Interviewer: The target is a barstar family protein from Burkholderiales: MNSINAQTFKEAFLQGGLQTLPSWNESIQNTIFFAAAELDFWRISIDCKGASTKAGVLTRIADTLQFPDYFGMNLDALHDCLTDQLLDSGKKGAVIILKGLRENESGPESATIKAMNRALLGVFEDAVDFLADRKFKLTVLH

The starting binder is a 65-residue minibinder: SIEELIEQFEKLLEAASKQLGGNKEFVEEAKNKYEKFVKDGPSEETLSKLMSELIDFYDKVRAKQ

Predicted structure:
Amino acid sequence: MNSINAQTFKEAFLQGGLQTLPSWNESIQNTIFFAAAELDFWRISIDCKGASTKAGVLTRIADTLQFPDYFGMNLDALHDCLTDQLLDSGKKGAVIILKGLRENESGPESATIKAMNRALLGVFEDAVDFLADRKFKLTVLH
Amino acid sequence: SIEELIEQFEKLLEAASKQLGGNKEFVEEAKNKYEKFVKDGPSEETLSKLMSELIDFYDKVRAKQ
């Protein structure tokens, strides 16, 4: 058990849940891509860098996942649209990568961004549980 | 070994192309980057960078679907 590799990521993805994203680099991106592809899981990379408002982060998520036009731009609506899109995918699982989300906390308005991110991650935690009950494995890397 | 890494790269290319339905833009970019990688002297470090760049390009192509 002496290296981080695709097998380690595959085991994590089969378990599901929220995990902190390791230091982002080419090797980590490549390894996650391979691991998700081997499981036939939907890999979804969302660029959250510089998204300092709730509307900004929700827009990045909605655009990446192609939420319908009636998406209400709030956290309750996020849960519904997220789980609907994932269950409609035809896959048995997904890996969502929230790039830059935690790093945004080191900039201006840190306390406000931390509170926003905590609330957002709470929605993803609820979505993980909801999807697990429906035999869909969701992993969120943040 | 470099040969093993090239084999893994080819497997990833095949998987990505299948998911994109044989997208010509992705295939052409992948061919260009692979040819440059071979010409410029392949190494584990440059292969890793090449793969990561192709994954970023994959995401851009997929977003257009």

Where do they meet?

Designer: The binder's first and third helices lie against a helical stretch of the target bearing polar E26, Q29 and N30 and aromatic F33 and F34, with R43 on a nearby strand. Every structure and outcome here is computed, and none is measured. Each variant is built on and compared with the incumbent, the best design so far.

Interviewer: In the binder's first helix, L12 rests on target F33 and F34. In its third, I55 rests on target Q29, N30 and F33. With L12->M and I55->L, would it hold more firmly?

Designer: No, less firmly, the predictions say, and no reliable pose emerges. Both substitutions stay hydrophobic, so shape may matter, though their effects can't be separated.

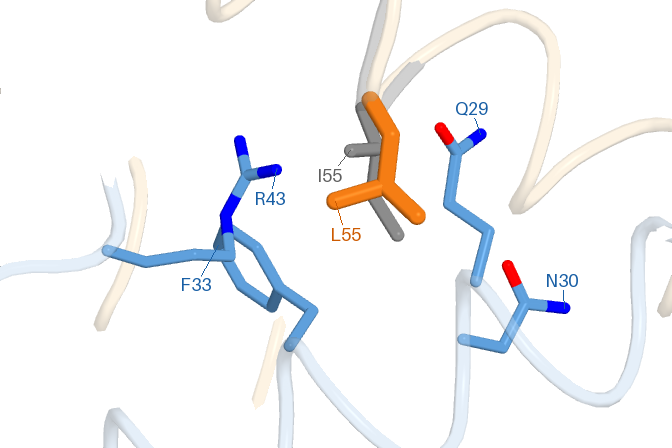
I55->L laid onto the earlier pose by target Q29, N30, F33 and R43, with the old side chain gray, the new orange and target residues blue. Throughout, dashed lines are the polar contacts of just the one model drawn; some don't hold up in repeat predictions, and the text doesn't count them.

Interviewer: Next, I55->N with R62->E, where binder R62 grazes target W42. Is that bad news for binding?

Designer: Yes, very bad news in the prediction, with the placement uncertain. A polar asparagine would probably cover target F33 poorly, but either substitution could contribute.

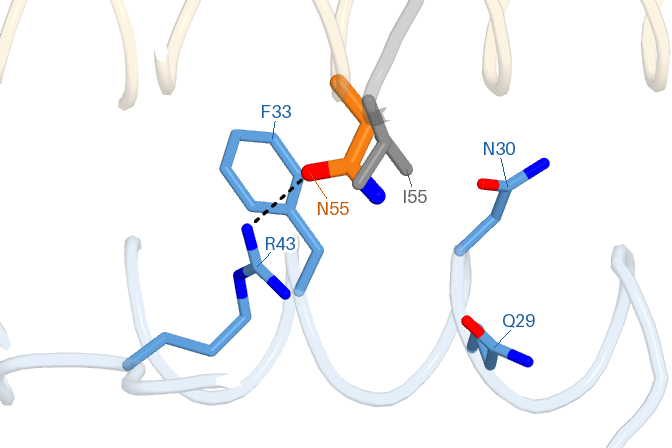
I55->N near target Q29, N30, F33 and R43.

Interviewer: Binder A16, like L12, touches target F33. Do L12->E and A16->E gain affinity?

Designer: No, predicted affinity is about unchanged, and the incumbent stays. E12 lies on target F33 and A37, while E16 keeps F33 and forms a salt bridge with target R43. Binder F9 picks up both phenylalanines and D59 reaches target S45, but binder Y58 leaves F33. Gains and losses may cancel.

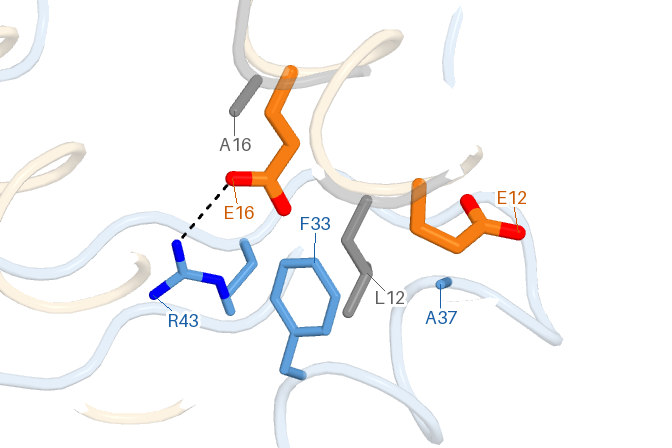
L12->E and A16->E by target F33, A37 and R43, with the old binder laid onto the new pose.

Interviewer: What is the expected outcome of I55->F alone, at that contact with target Q29, N30 and F33?

Designer: Probably greatly diminished binding, with no dependable pose. The ring may be too bulky for the space isoleucine fills.

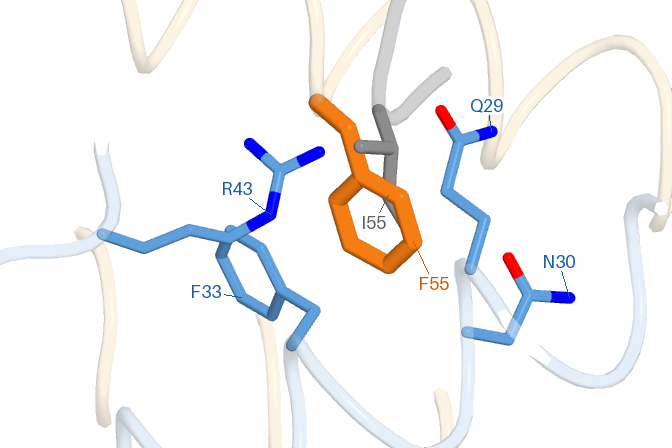
I55->F near target Q29, N30, F33 and R43.

Interviewer: Binder D56 hydrogen-bonds to target Q29, and Q65, at the binder's tip, brushes target Q66. Will D56->E and Q65->K strengthen engagement?

Designer: No, it is predicted to weaken. E56 only skims Q29, K65 still brushes Q66, and binder R62 settles against target W42. The longer acid may be poorly placed for the hydrogen bond.

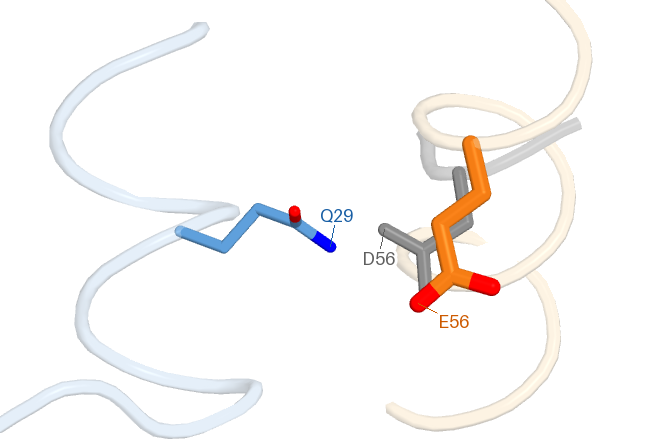
D56->E beside target Q29.

Interviewer: Binder A16 sits on target F33, and R62 at the edge of target W42. Would A16->F with R62->I hold more firmly?

Designer: No, less firmly in the model. F16 still meets F33, but I62 finds no lasting partner. Binder M51 loses target N30 and binder Y58 loses F33, so the added bulk may shift the helices.

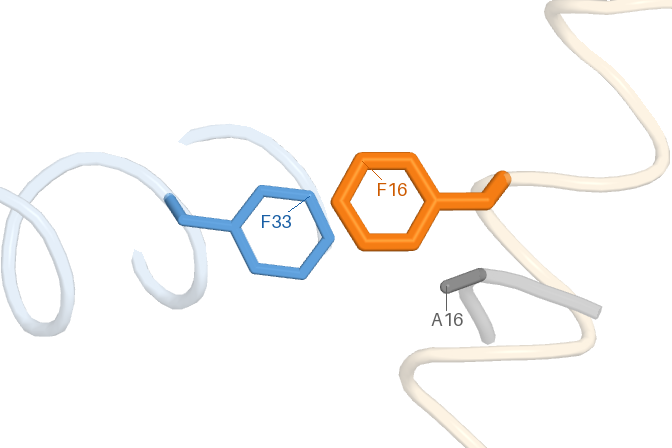
A16->F beside target F33.

Interviewer: Binder D59 forms a salt bridge with target R43. Is D59->F, with L12->N at the phenylalanine pair, bad news?

Designer: Yes, the predicted loss is large, and no convincing pose appears. Giving up both a charge pair and a hydrophobic contact may be too much.

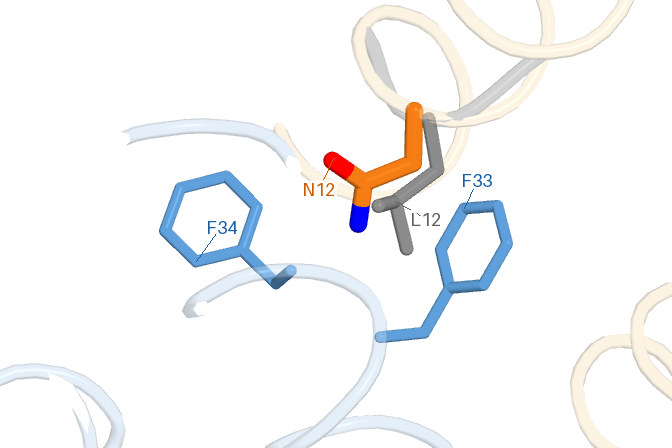
L12->N laid onto the earlier pose by target F33 and F34.

Interviewer: Binder K11 has no regular partner, and K49 just reaches target E26. Do K11->R and K49->R gain affinity?

Designer: Yes, predicted affinity improves, and this becomes the incumbent. R49 lies against E26, and R11 grazes target F34. Arginine keeps the positive charge and offers a broader, flat end, which may suit both neighbors. Neither substitution can take sole credit.

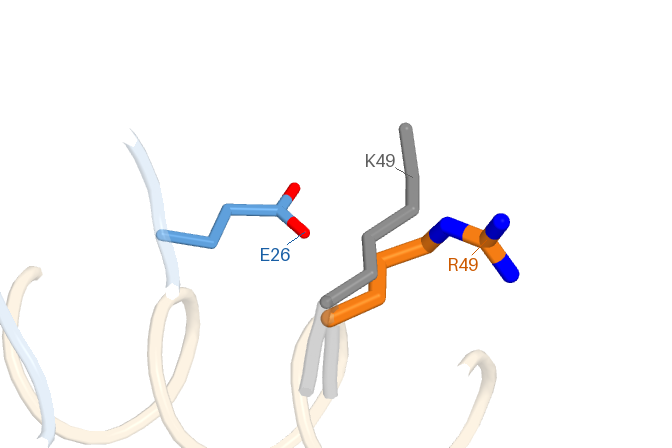
K49->R beside target E26.

Interviewer: Binder S52 touches target E26 and hydrogen-bonds with Q29 and N30, while binder Y58 leans on target F33. What is expected from S52->D and Y58->W?

Designer: Probably much poorer binding, without a trustworthy pose. Aspartate would bring negative charge close to E26, and tryptophan may crowd F33.

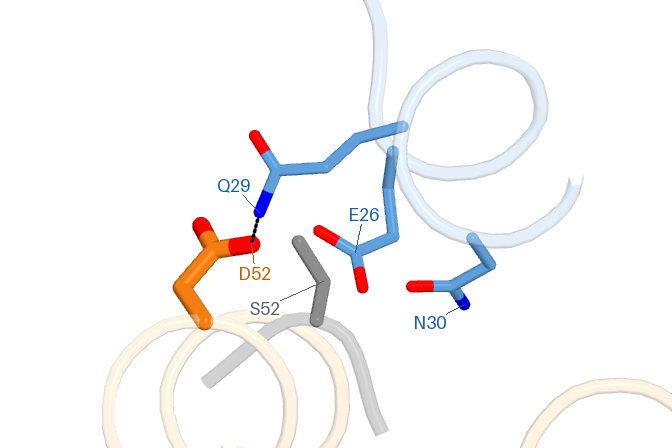
S52->D near target E26, Q29 and N30.

Interviewer: Binder S48 hydrogen-bonds to target N30. Will S48->Y, with L12->F at target F33 and F34, engage more strongly?

Designer: No, far less strongly, by prediction. F12 keeps only F33. Y48 reaches and hydrogen-bonds to target N2, retaining a backbone hydrogen bond with N30 but losing the side-chain one. The new reach apparently doesn't repay those losses.

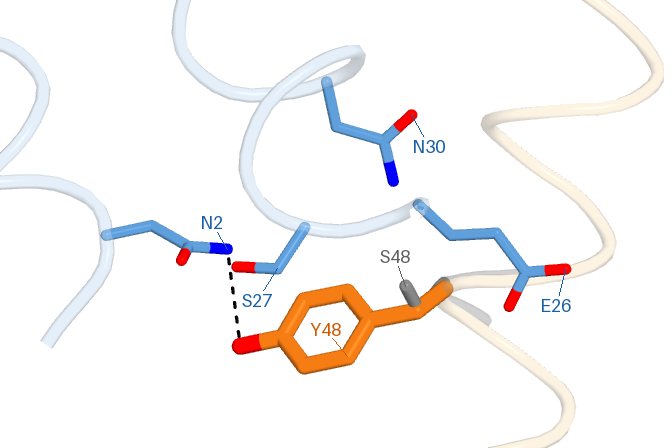
S48->Y among target N2, E26, S27 and N30.

Interviewer: With the arginines in place, I55 still meets target Q29, N30 and F33. Would I55->F hold more firmly here?

Designer: No, far less firmly in the prediction, and the pose is unresolved. The arginines presumably create no extra room.

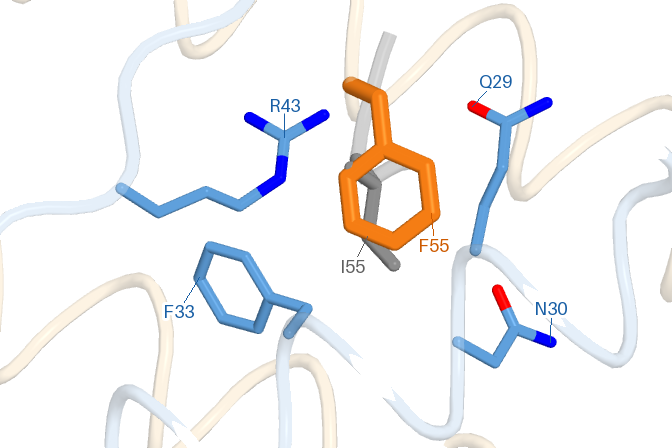
I55->F near target Q29, N30, F33 and R43.

Interviewer: Binder A15 skims target F33 and A37. Is A15->V, with S48->N at the hydrogen bonds to target N30, bad news?

Designer: No, it's predicted good news, and the pair joins the incumbent. V15 rests on F33, and N48 preserves the bonding to N30. Binder R11 settles onto target F34, although binder M51 loses N30. Modest growth may fill space while sparing the polar contacts, but the two substitutions aren't separated.

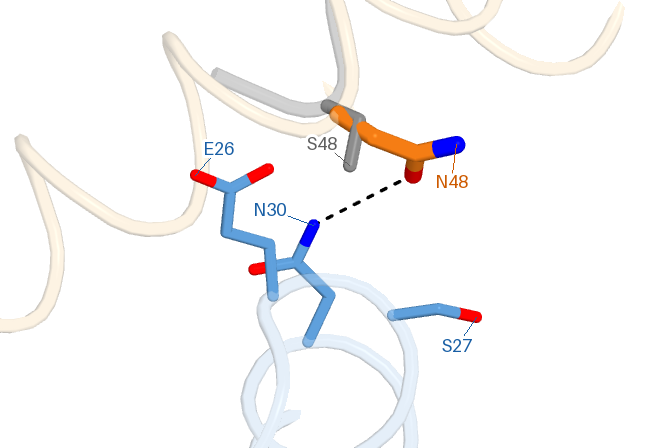
S48->N by target E26, S27 and N30.

Interviewer: On that incumbent, is I55->F, at the same contact with target Q29, N30 and F33, a gain-of-affinity substitution?

Designer: No, it sharply reduces predicted affinity. This time there is a pose: F55 touches target Q29, F33 and R43, leaving N30. Binder N48 and S52 lose backbone hydrogen bonds with target N30 and Q29 respectively, and binder Q8 leaves target F34. New contacts form, from binder L12 to N30, N48 to E26 and R62 to W42, but the ring seems to push the helix out of its hydrogen-bonding position.

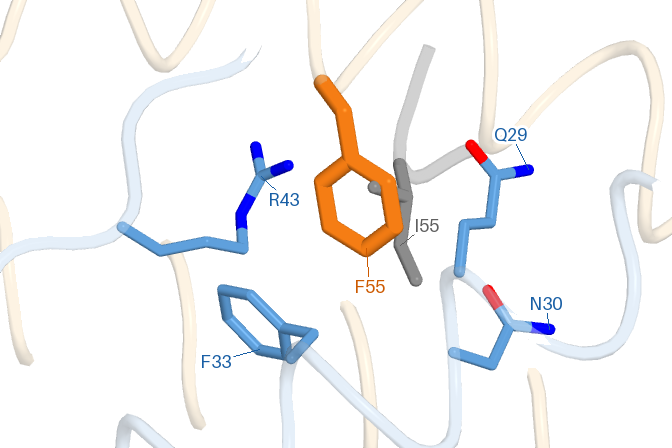
I55->F among target Q29, N30, F33 and R43.

Interviewer: Binder R62 only grazes target W42. What is the expected outcome of R62->E alone?

Designer: Probably improved binding, and it is carried forward. E62 lightly touches target W42, R43 and Q66. No salt bridge appears, but replacing a positive charge with a negative one near R43 plausibly helps. That also points to I55->N as the trouble in their earlier pairing.

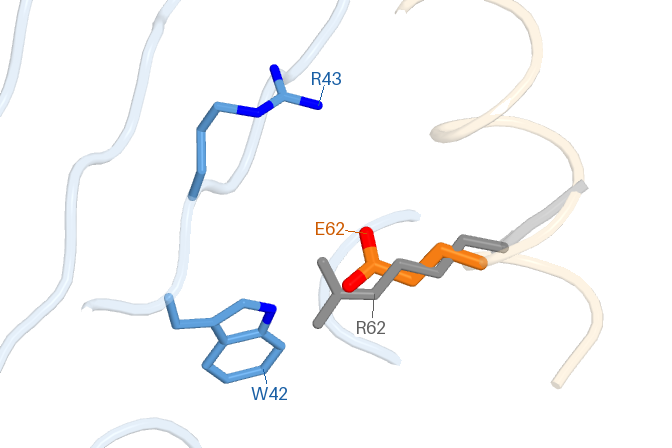
R62->E by target W42 and R43.

Interviewer: Binder E4, early in the first helix, makes no sustained target contact. Will E4->P, with I55->F at target Q29, N30 and F33, engage more strongly?

Designer: No, modelled binding is far weaker, with no credible pose. Proline can disturb a helix, but I55->F could account for this by itself.

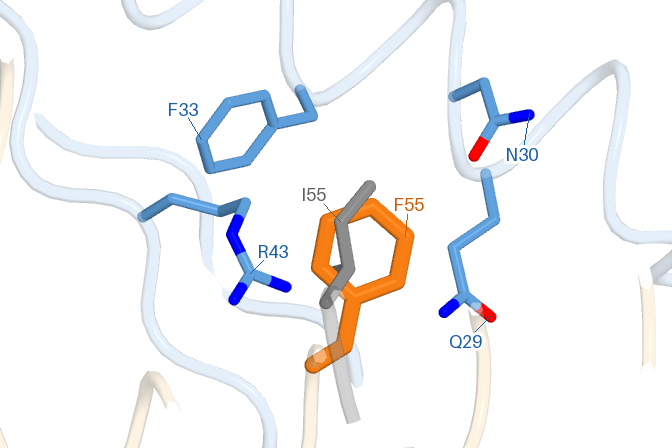
I55->F near target Q29, N30, F33 and R43.

Interviewer: Binder E35, in the second helix, also lacks a target partner. Would E35->A with that same I55->F hold more firmly?

Designer: No, far less firmly, as computed, and the placement is again doubtful. Any effect of the alanine is probably masked by the ring.

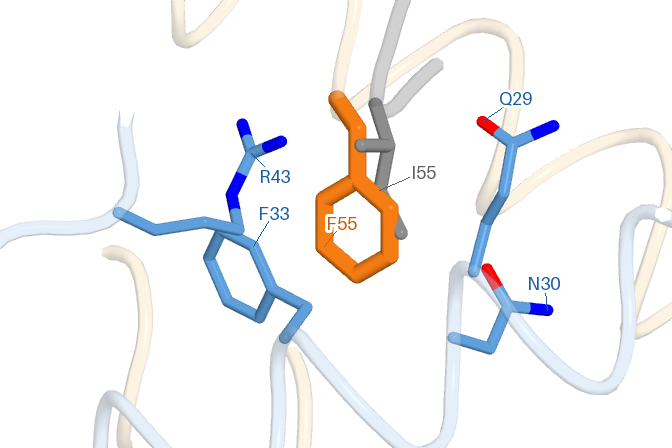
I55->F near target Q29, N30, F33 and R43.

Interviewer: Binder Y58 lies against target F33. Is Y58->L bad news?

Designer: Yes, predicted binding falls steeply, and no pose is convincing. Leucine is hydrophobic but lacks tyrosine's flat ring and reach. Since the tryptophan variant also fared poorly, albeit with another substitution, the particular fit may matter.

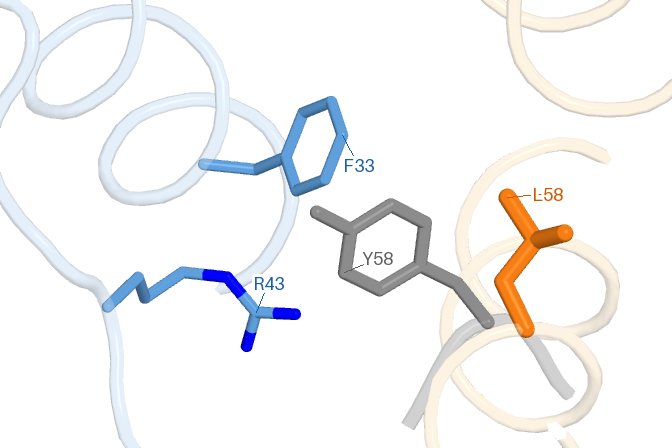
Y58->L near target F33 and R43.

Interviewer: Binder S17, in the first helix, has no persistent target contact. Does S17->A gain affinity?

Designer: No, it reduces predicted affinity. A17 has no target partner either, so the contacts don't explain this.

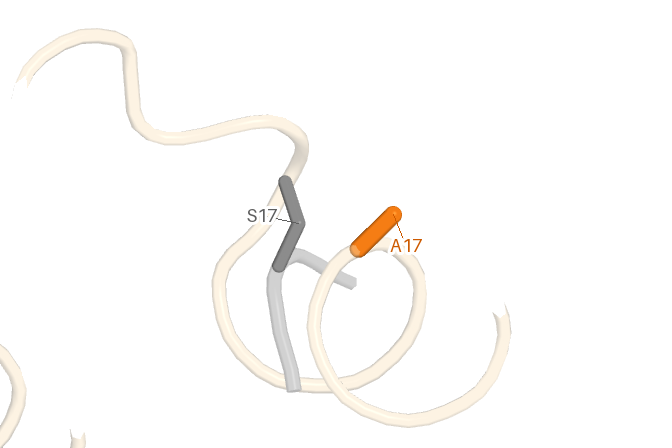
S17->A, with no target residue close enough to draw.

Interviewer: What is expected from I55->F alone, at target Q29, N30 and F33, now that the binder carries E62?

Designer: Probably much weaker binding, again without a reliable pose. The likely crowding persists in every background tried.

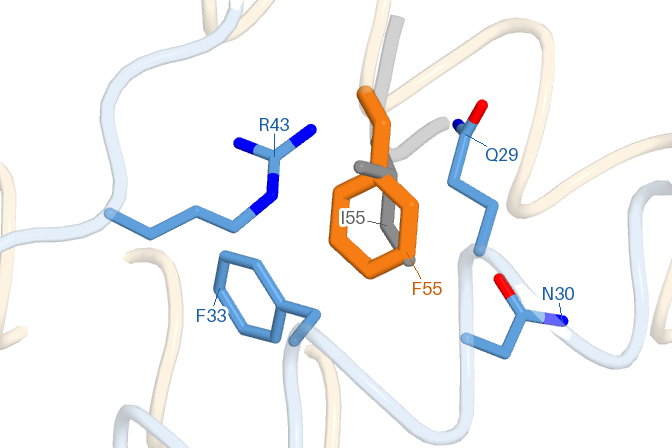
I55->F near target Q29, N30, F33 and R43.

Interviewer: Which design comes out best?

Designer: The one carrying K11->R, A15->V, S48->N, K49->R and R62->E, which is predicted to bind far better than the start and has a confidently modelled interface: SIEELIEQFERLLEVASKQLGGNKEFVEEAKNKYEKFVKDGPSEETLNRLMSELIDFYDKVEAKQ

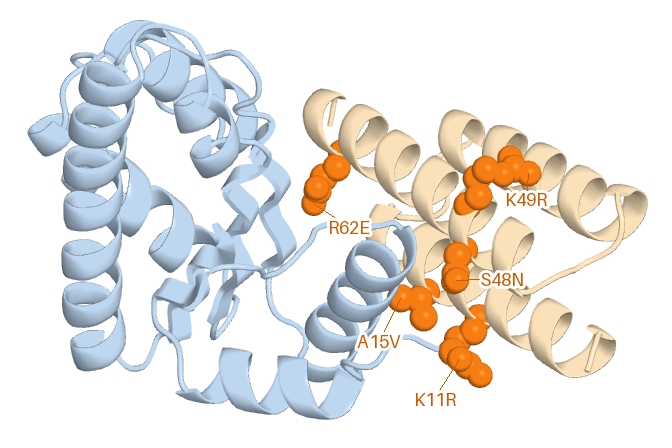
The final complex, with the target pale blue, the binder pale orange and side chains that differ from the start as orange spheres.

Interviewer: So what does this target want from a binder?

Designer: The predictions favor closely fitted cover for target F33 and F34. Binder L12, V15, A16, I55 and Y58 surround F33, while R11, L12 and M51 meet F34. Isoleucine at 55 and tyrosine at 58 look especially worth keeping, though positions 12 and 16 tolerate a pair of glutamates.

Along target Q29 and N30, they favor compact polar side chains that preserve hydrogen bonds: the binder's N48, S52 and D56. Charges do best opposite their complements, with binder R49 by target E26, and binder D59 and E62 toward target R43.

They disfavor phenylalanine at binder position 55 most consistently, along with leucine at 58. Paired substitutions also caution against large rings at 12, 16 and 48, an acid at 52, and giving up the salt bridge at 59.